Substitutions in a nanobody designed against Congerin-1

The target was Congerin-1, from the conger eel.

Target sequence: SGGLQVKNFDFTVGKFLTVGGFINNSPQRFSVNVGESMNSLSLHLDHRFNYGADQNTIVMNSTLKGDNGWETEQRSTNFTLSAGQYFEITLSYDINKFYIDILDGPNLEFPNRYSKEFLPFLSLAGDARLTLVKE

Starting nanobody, numbered sequentially along the chain: QVQLQESGGGLVQAGGSLRLSCKASGITVSSYLMTWYRQAPGKERELVALITSGGSTGTVDSVKGRFTISRDNVQNTVYLEMNNLKPEDTAVYYCNATNERTRREYWGQGTQVTVSS

Predicted starting complex, target first:
Amino acid sequence: SGGLQVKNFDFTVGKFLTVGGFINNSPQRFSVNVGESMNSLSLHLDHRFNYGADQNTIVMNSTLKGDNGWETEQRSTNFTLSAGQYFEITLSYDINKFYIDILDGPNLEFPNRYSKEFLPFLSLAGDARLTLVKE
Amino acid sequence: QVQLQESGGGLVQAGGSLRLSCKASGITVSSYLMTWYRQAPGKERELVALITSGGSTGTVDSVKGRFTISRDNVQNTVYLEMNNLKPEDTAVYYCNATNERTRREYWGQGTQVTVSS
């Protein structure tokens, strides 16, 4: 299951999208995803607390073919999120890059591999509860 | 004083439909993130559906295609249309309003939905 799916955003180049909420008390992972659909994600932003071999790692990727088309991962170990705490993530992008601002945490970048200028789809999946979506 | 008043719950047979209403006073629903949650006995409260101030809507996978959230700005009311109800949808349903700037939340008192097999 993919968790919460939100459609029909006006998330264009140069705009900001902020999502926030609370991380579960015993999380394995949660992801914030933006794209055109669940099968066409320009940014998959996965916060792995304890998932497989990953501990406290941010994993970023993109896909045009859902689970059958994941590209090369980019990773960050600058992990500041904690179980049970509030999180807030602000996203923006231009034709070349996504800019990821994690409240009280790192600023990350990720390539806009598909050069999309309009991303109407948002999902949040995994071990967090969404309480804020600001567009 | 902000008040959120849920209504429309009740007992319904599996496969049936209900429409929940959340009538707000003290806030304007189009200026808030409006969310329906539910809580079944012995379980944690879980998000079901939301509508953003900009009008974008979202649902969780377990209700996708069956539940629809909508908003009537004239009546200052948010709705949850529930179709093809299943016994696992049995819960108290709560309306939540979240100020996206300040993150302040308001909750309704809840309305019971019971789906019999």
């Amino acid at each position: 299951s993919g968790g919460l799916q939100v459609k029909n955003f006006d998330f264009t180049v140069g705009k900001f999208l902020t999502v926030g909420g609370f991380i579960n008390n015993s999380p394995q992972r949660f992801s914030v995803n933006v794209g055109e659909s669940m099968n066409s994600l320009s940014l998959h932003l996965d916060h792995r607390f304890n998932y497989g071999a990953d501990q406290n790692t941010i994993v970023m990727n993109s896909t045009l073919k859902g689970d059958n088309g994941w590209e090369t991962e980019q990773r960050s170990t600058n992990f500041t999120l904690s179980a049970g705490q509030y999180f807030e993530i602000t996203l923006s992008y231009d034709i070349n890059k996504f800019y990821i601002d994690i409240l009280d945490g790192p600023n990350l970048e990720f390539p806009n591999r598909y050069s999309k200028e309009f991303l109407p789809f948002l999902s949040l999946a995994g071990d967090a509860r969404l309480t804020l979506v600001k567009e | 004083q902000v008040q959120l008043q849920e209504s429309g719950g009740g007992l319904v047979q599996a496969g049936g439909s209900l429409r929940l209403s959340c009538k707000a006073s003290g806030i304007t629903v189009s200026s808030y993130l409006m969310t329906w949650y539910r809580q079944a006995p012995g379980k944690e409260r879980e998000l079901v559906a939301l509508i953003t101030s900009g009008g974008s809507t979202g649902t969780v996978d377990s209700v996708k295609g069956r539940f629809t959230i909508s908003r009537d700005n004239v009546q200052n009311t948010v709705y949850l249309e529930m179709n093809n109800l299943k016994p696992e949808d049995t819960a108290v349903y709560y309306c939540n309003a979240t100020n996206e700037r300040t993150r302040r939340e308001y909750w309704g008192q809840g309305t019971q939905v019971t789906v019999s097999s």

All structures and binding effects described here were predicted by computation, and none was measured.

1. The first substitution was R103F, in CDR3 of the binder. R103 had packed against target Y86 and formed a salt bridge with target E88. Against the target, the R103F form was predicted to perform far worse than the parent, which at this stage was the starting design. No reliable bound arrangement emerged for the variant. Phenylalanine has no charge to offer E88, so the loss of the salt bridge was a likely cause, although a rigid ring may also have fitted poorly where a flexible chain had lain. R103 was retained.

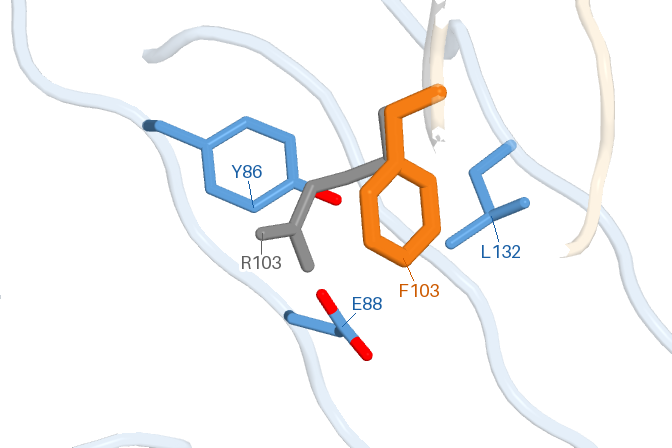
R103F, with the variant laid onto the parent's pose, showing the old side chain in gray, the new one in orange and target Y86, E88 and L132 in blue. These views use one predicted model apiece and draw its polar contacts as dashes; some don't hold up in repeat predictions, and the text doesn't count them.

2. S53T added a methyl group to a CDR2 residue that had no consistent contact with the target. With S53T, the binder ended up binding far better in the prediction. T53 had no consistent contact either, so the contacts did not explain the gain. One possibility was that the branched side chain steadied the loop next to binder T52, which did touch the target. The S53T variant became the parent.

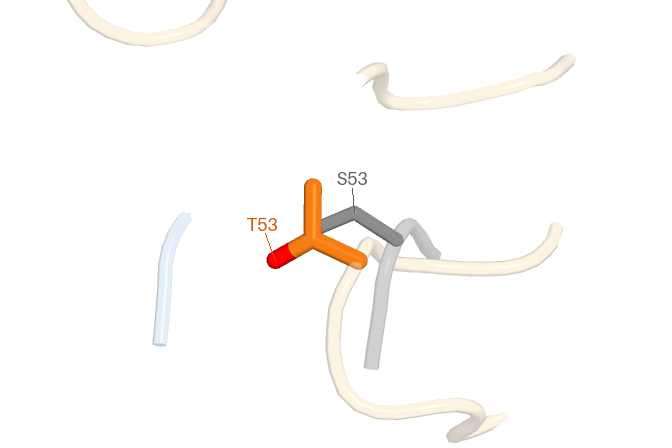
Close-up of S53T, with no target residue near enough to be drawn.

3. L50F placed an aromatic ring in CDR2, where leucine had packed against V6 in a strand of the target. The L50F form of the binder was predicted to grip the target far less tightly. The variant could not be placed on the target with confidence. Both side chains are hydrophobic, which pointed to size and shape as the problem: the space beside V6 probably accommodated a leucine but not a wider, flat ring. The substitution was dropped.

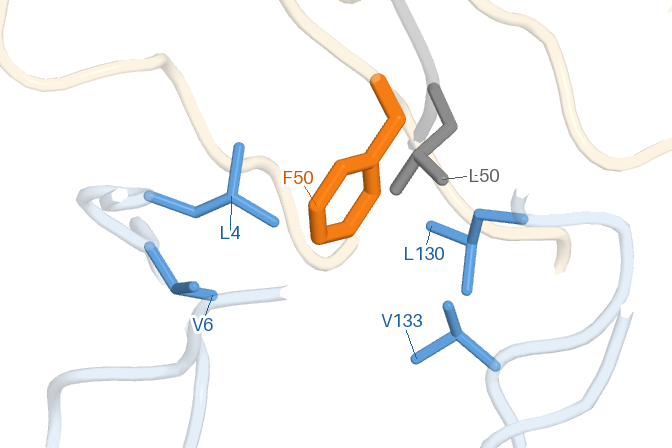
Close-up of L50F with target L4, V6, L130 and V133.

4. N99G removed the side chain of a CDR3 residue that had made no lasting contact with the target. Weaker binding was computed for N99G than for the parent. G99 only grazed target L132. Elsewhere, binder R103 lost its salt bridge with E88, and binder R101 came close to target K134, another positive charge. Glycine allows the backbone more freedom, so N99 may have been holding CDR3 in a shape that positioned both arginines well. N99 was kept.

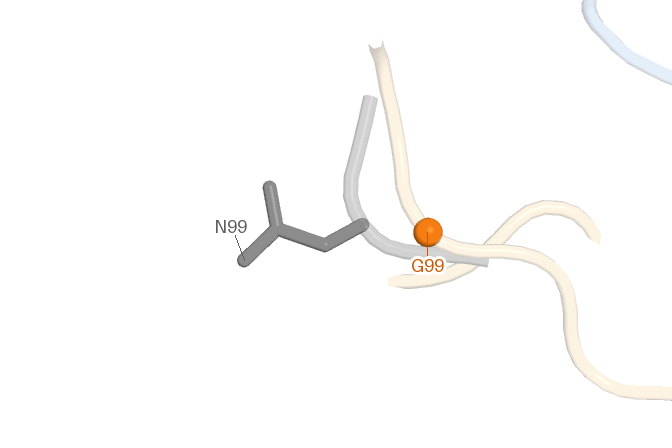
Close-up of N99G, with no target residue within drawing range.

5. T52K put a long, positively charged side chain into CDR2. T52 had packed against target V133 and hydrogen-bonded to target E135. The binder bearing T52K was expected to stick to the target far worse than the parent, and its modelled placement was unreliable. A lysine near a glutamate might in principle form a salt bridge, but threonine offers both a methyl group and a hydroxyl close to the backbone. Lysine was probably too long to serve either neighbour from the same position. T52 stayed.

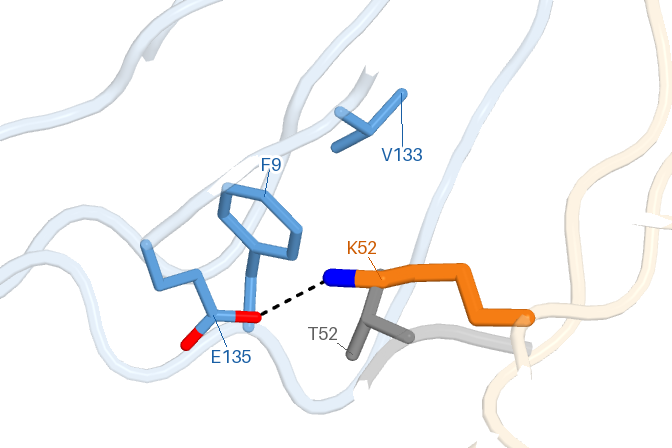
Close-up of T52K with target F9, V133 and E135.

6. L33T introduced a smaller, polar residue into CDR1, where leucine had packed against target L132. The L33T variant was compared with the parent, and its predicted binding was judged worse. T33 packed against T131 and L132 and hydrogen-bonded to the backbone of V133. Binder Y37 gained hydrogen bonds to target R129 and the L130 backbone, and binder T98 gained one to the T131 backbone. On the other side of the interface, binder S56 lost its bond to the N8 backbone, T57 lost its backbone pairing with K7, and D61 no longer packed against G3. The binder appeared to have shifted toward one target strand at the expense of the other, and the new bonds did not seem to compensate. The parent was unchanged.

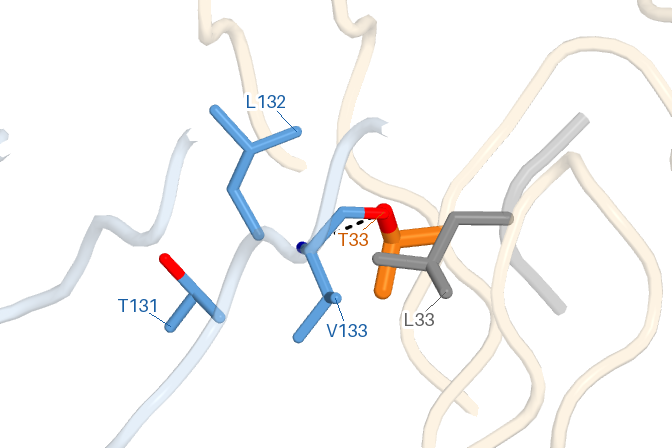
Close-up of L33T with target T131, L132 and V133.

7. G58N added a side chain to a CDR2 glycine that had lightly brushed target L4, Q5 and V6. The G58N form was predicted to perform far worse against the target than the parent. It yielded no dependable model of the complex. Position 58 lay between binder T57 and T59, whose backbones hydrogen-bonded to those of target K7 and Q5. Such strand pairing requires a close approach, and the asparagine side chain probably obstructed it. G58 was retained.

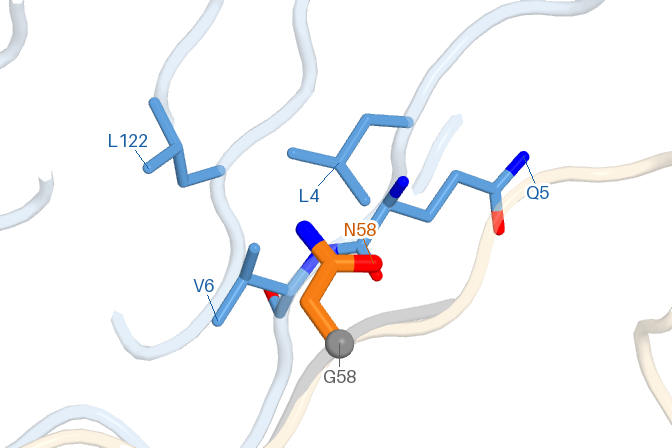
G58N, with the variant laid onto the parent's pose, shown with target L4, Q5, V6 and L122.

8. R101N exchanged a positive CDR3 side chain for a shorter, neutral amide. R101 had made no persistent contact with the target. With R101N, the modelled binder ended up binding better than the parent. N101 formed a hydrogen bond with target K134. An amide oxygen can accept a bond from lysine, whereas arginine would tend to repel it, so the gain plausibly came from giving K134 a suitable polar partner. The substitution was carried forward, making the parent S53T+R101N.

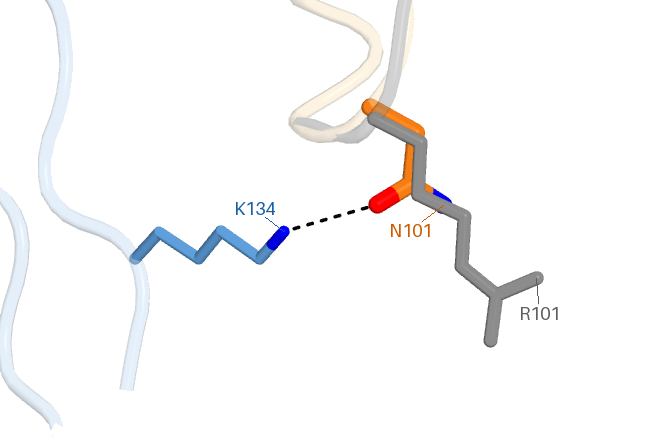
Close-up of R101N with target K134.

9. L33F returned to CDR1, this time replacing the leucine that packed against target L132 with a larger hydrophobic residue. The L33F form was predicted to grip the target about as tightly as the parent. F33 packed against T131, L132 and V133, and binder L50 gained contact with target L4. This position evidently had room for a ring, unlike position 50, but the broader contact brought no clear predicted benefit. L33 remained in the parent.

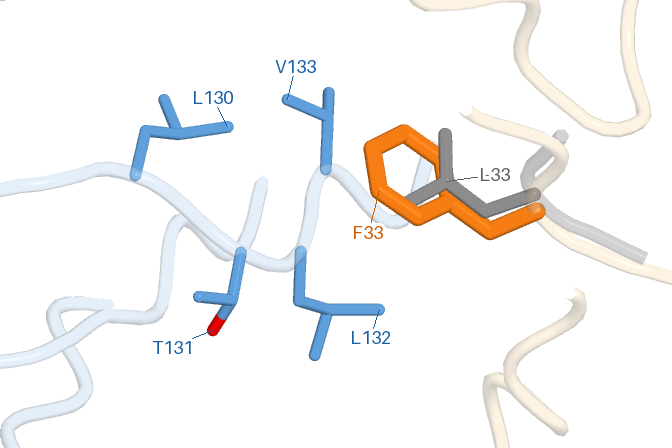
Close-up of L33F with target L130, T131, L132 and V133.

10. L33I replaced the same leucine, still resting against target L132, with its isomer. The computed result for L33I was weaker binding to the target. I33 packed against L132 and V133. In the framework, binder V60 gained packing against target L4, while D61 gained packing against G2 and a hydrogen bond to Q5. These additions did not account for the decline. Isoleucine and threonine both branch at the first side-chain carbon, whereas leucine and phenylalanine do not, which suggested that bulk close to the backbone was unwelcome here. The substitution was not kept.

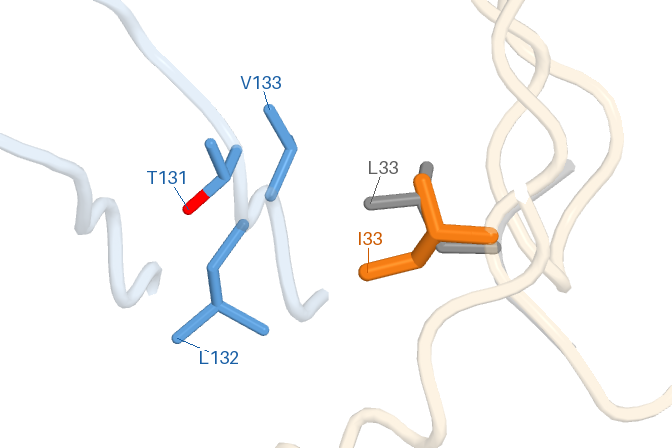
Close-up of L33I with target T131, L132 and V133.

11. L50Y put a ring bearing a hydroxyl group in place of the CDR2 leucine that packed against target V6. The binder bearing L50Y was predicted to stick to the target far worse than the parent. As with L50F, no trustworthy bound arrangement was found. The similar outcome with and without a hydroxyl supported the inference that the ring itself was too bulky for this hydrophobic spot. L50 stayed.

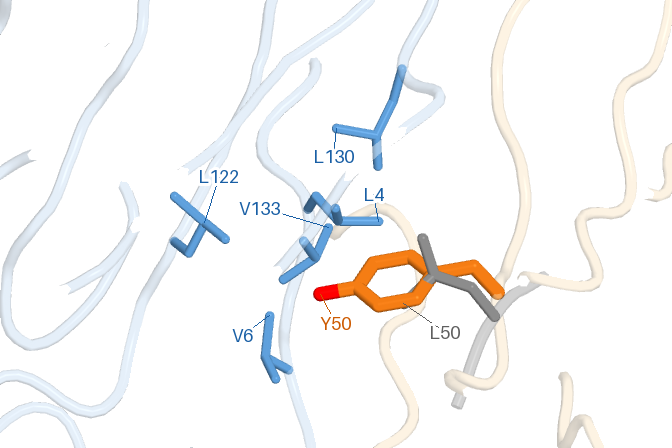
Close-up of L50Y with target L4, V6, L122, L130 and V133.

12. S56W introduced the largest side chain at a CDR2 serine. S56 had packed against target F9 and hydrogen-bonded to the N8 backbone and to E135. When the S56W variant was assessed against the parent, its predicted binding was judged far worse. Its position on the target was left uncertain. Although tryptophan can stack against phenylalanine, the serine had sat close to both the N8 and F9 loop and E135, and there was probably no room for an indole. The variant was discarded.

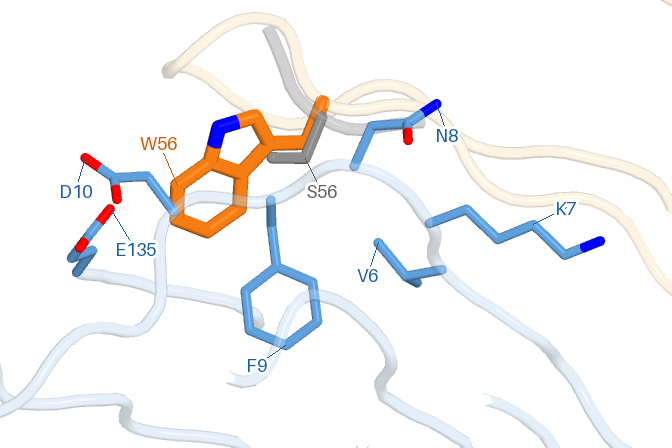
Close-up of S56W with target V6, K7, N8, F9, D10 and E135.

13. N101F replaced the CDR3 asparagine, which had hydrogen-bonded to target K134, with a nonpolar ring. Against the target, the N101F form performed far worse than the parent in the prediction. F101 packed against K134 without the hydrogen bond, and binder D61 gained a bond to target Q5. Packing against the lysine appeared to be a poor replacement for a polar interaction with its charged tip. Of arginine, asparagine and phenylalanine, only asparagine could accept that bond through its side chain, and it was retained.

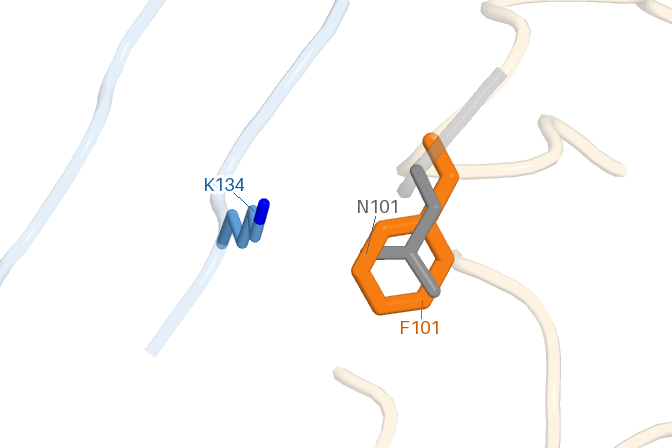
Close-up of N101F with target K134.

14. G54F added a ring to a CDR2 glycine whose backbone had hydrogen-bonded to target E135. With G54F, the binder was predicted to end up binding worse. F54 packed against E135, and the backbone bond was gone. Binder V60 gained packing against target L4, and binder E100 against L132. A carboxylate is generally better served by a hydrogen-bond donor than by a nonpolar ring, and the loop may also have needed the flexibility of glycine to present its backbone. G54 was kept.

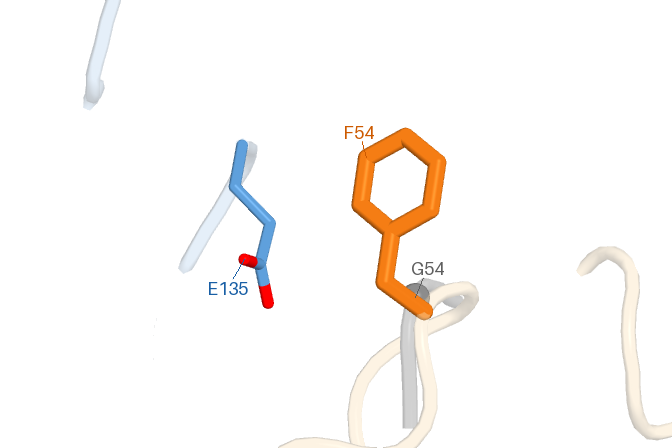
Close-up of G54F with target E135.

15. S56A removed the hydroxyl from the CDR2 serine that packed against target F9 and hydrogen-bonded to the N8 backbone and E135. The S56A form was predicted to grip the target more tightly than the parent. A56 kept the packing against F9 and made neither hydrogen bond. The serine's bonds may have contributed too little to repay stripping water from its hydroxyl, while a methyl group suited the neighbouring ring. Together with S56W, this suggested a tight site that preferred a small nonpolar residue. S56A was carried forward.

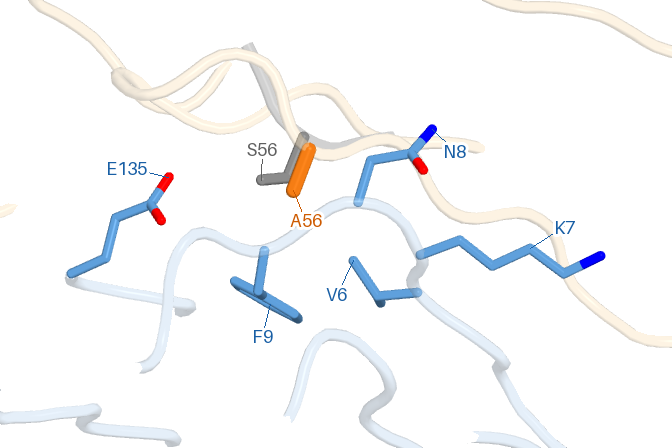
Close-up of S56A with target V6, K7, N8, F9 and E135.

The best design overall was S53T+S56A+R101N. It was predicted to bind far better than the starting nanobody, and its interface was modelled with confidence.

Final sequence: QVQLQESGGGLVQAGGSLRLSCKASGITVSSYLMTWYRQAPGKERELVALITTGGATGTVDSVKGRFTISRDNVQNTVYLEMNNLKPEDTAVYYCNATNENTRREYWGQGTQVTVSS

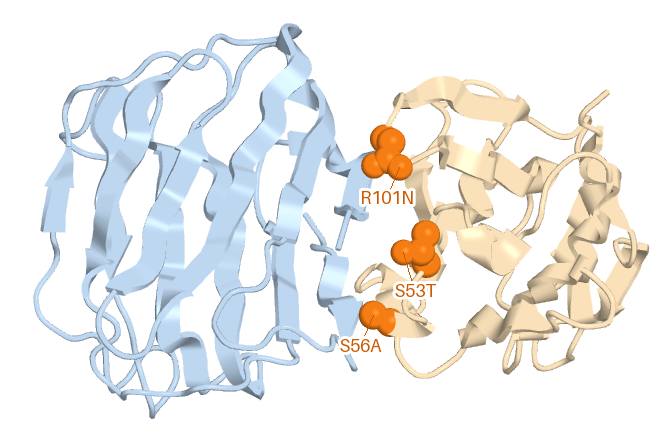
The whole final complex, with the target in pale blue, the binder in pale orange and the side chains that differ from the start as orange spheres.

The predictions favored a binder that lay closely along the target's N-terminal strand. Binder T57 and T59 paired backbones with K7 and Q5, with glycine favored between them, while framework D61 and K64 engaged G3 and Q5. The rest of CDR2 called for compact residues: L50 against V6, T52 against F9 and V133 with a bond to E135, G54 offering its backbone to E135, and A56 against F9. Threonine was strongly favored over serine at position 53, despite making no steady contact.

Along the target's C-terminal strand, the predictions favored leucine or phenylalanine at binder position 33, against L132. In CDR3, E100 packed against K134, a neutral hydrogen-bond acceptor at 101 suited the same lysine, and arginine at 103 paired with E88. The changes to avoid, on these predictions, were larger side chains at 50, 52, 54, 56 and 58, threonine or isoleucine at 33, glycine at 99, and nonpolar rings at 101 and 103.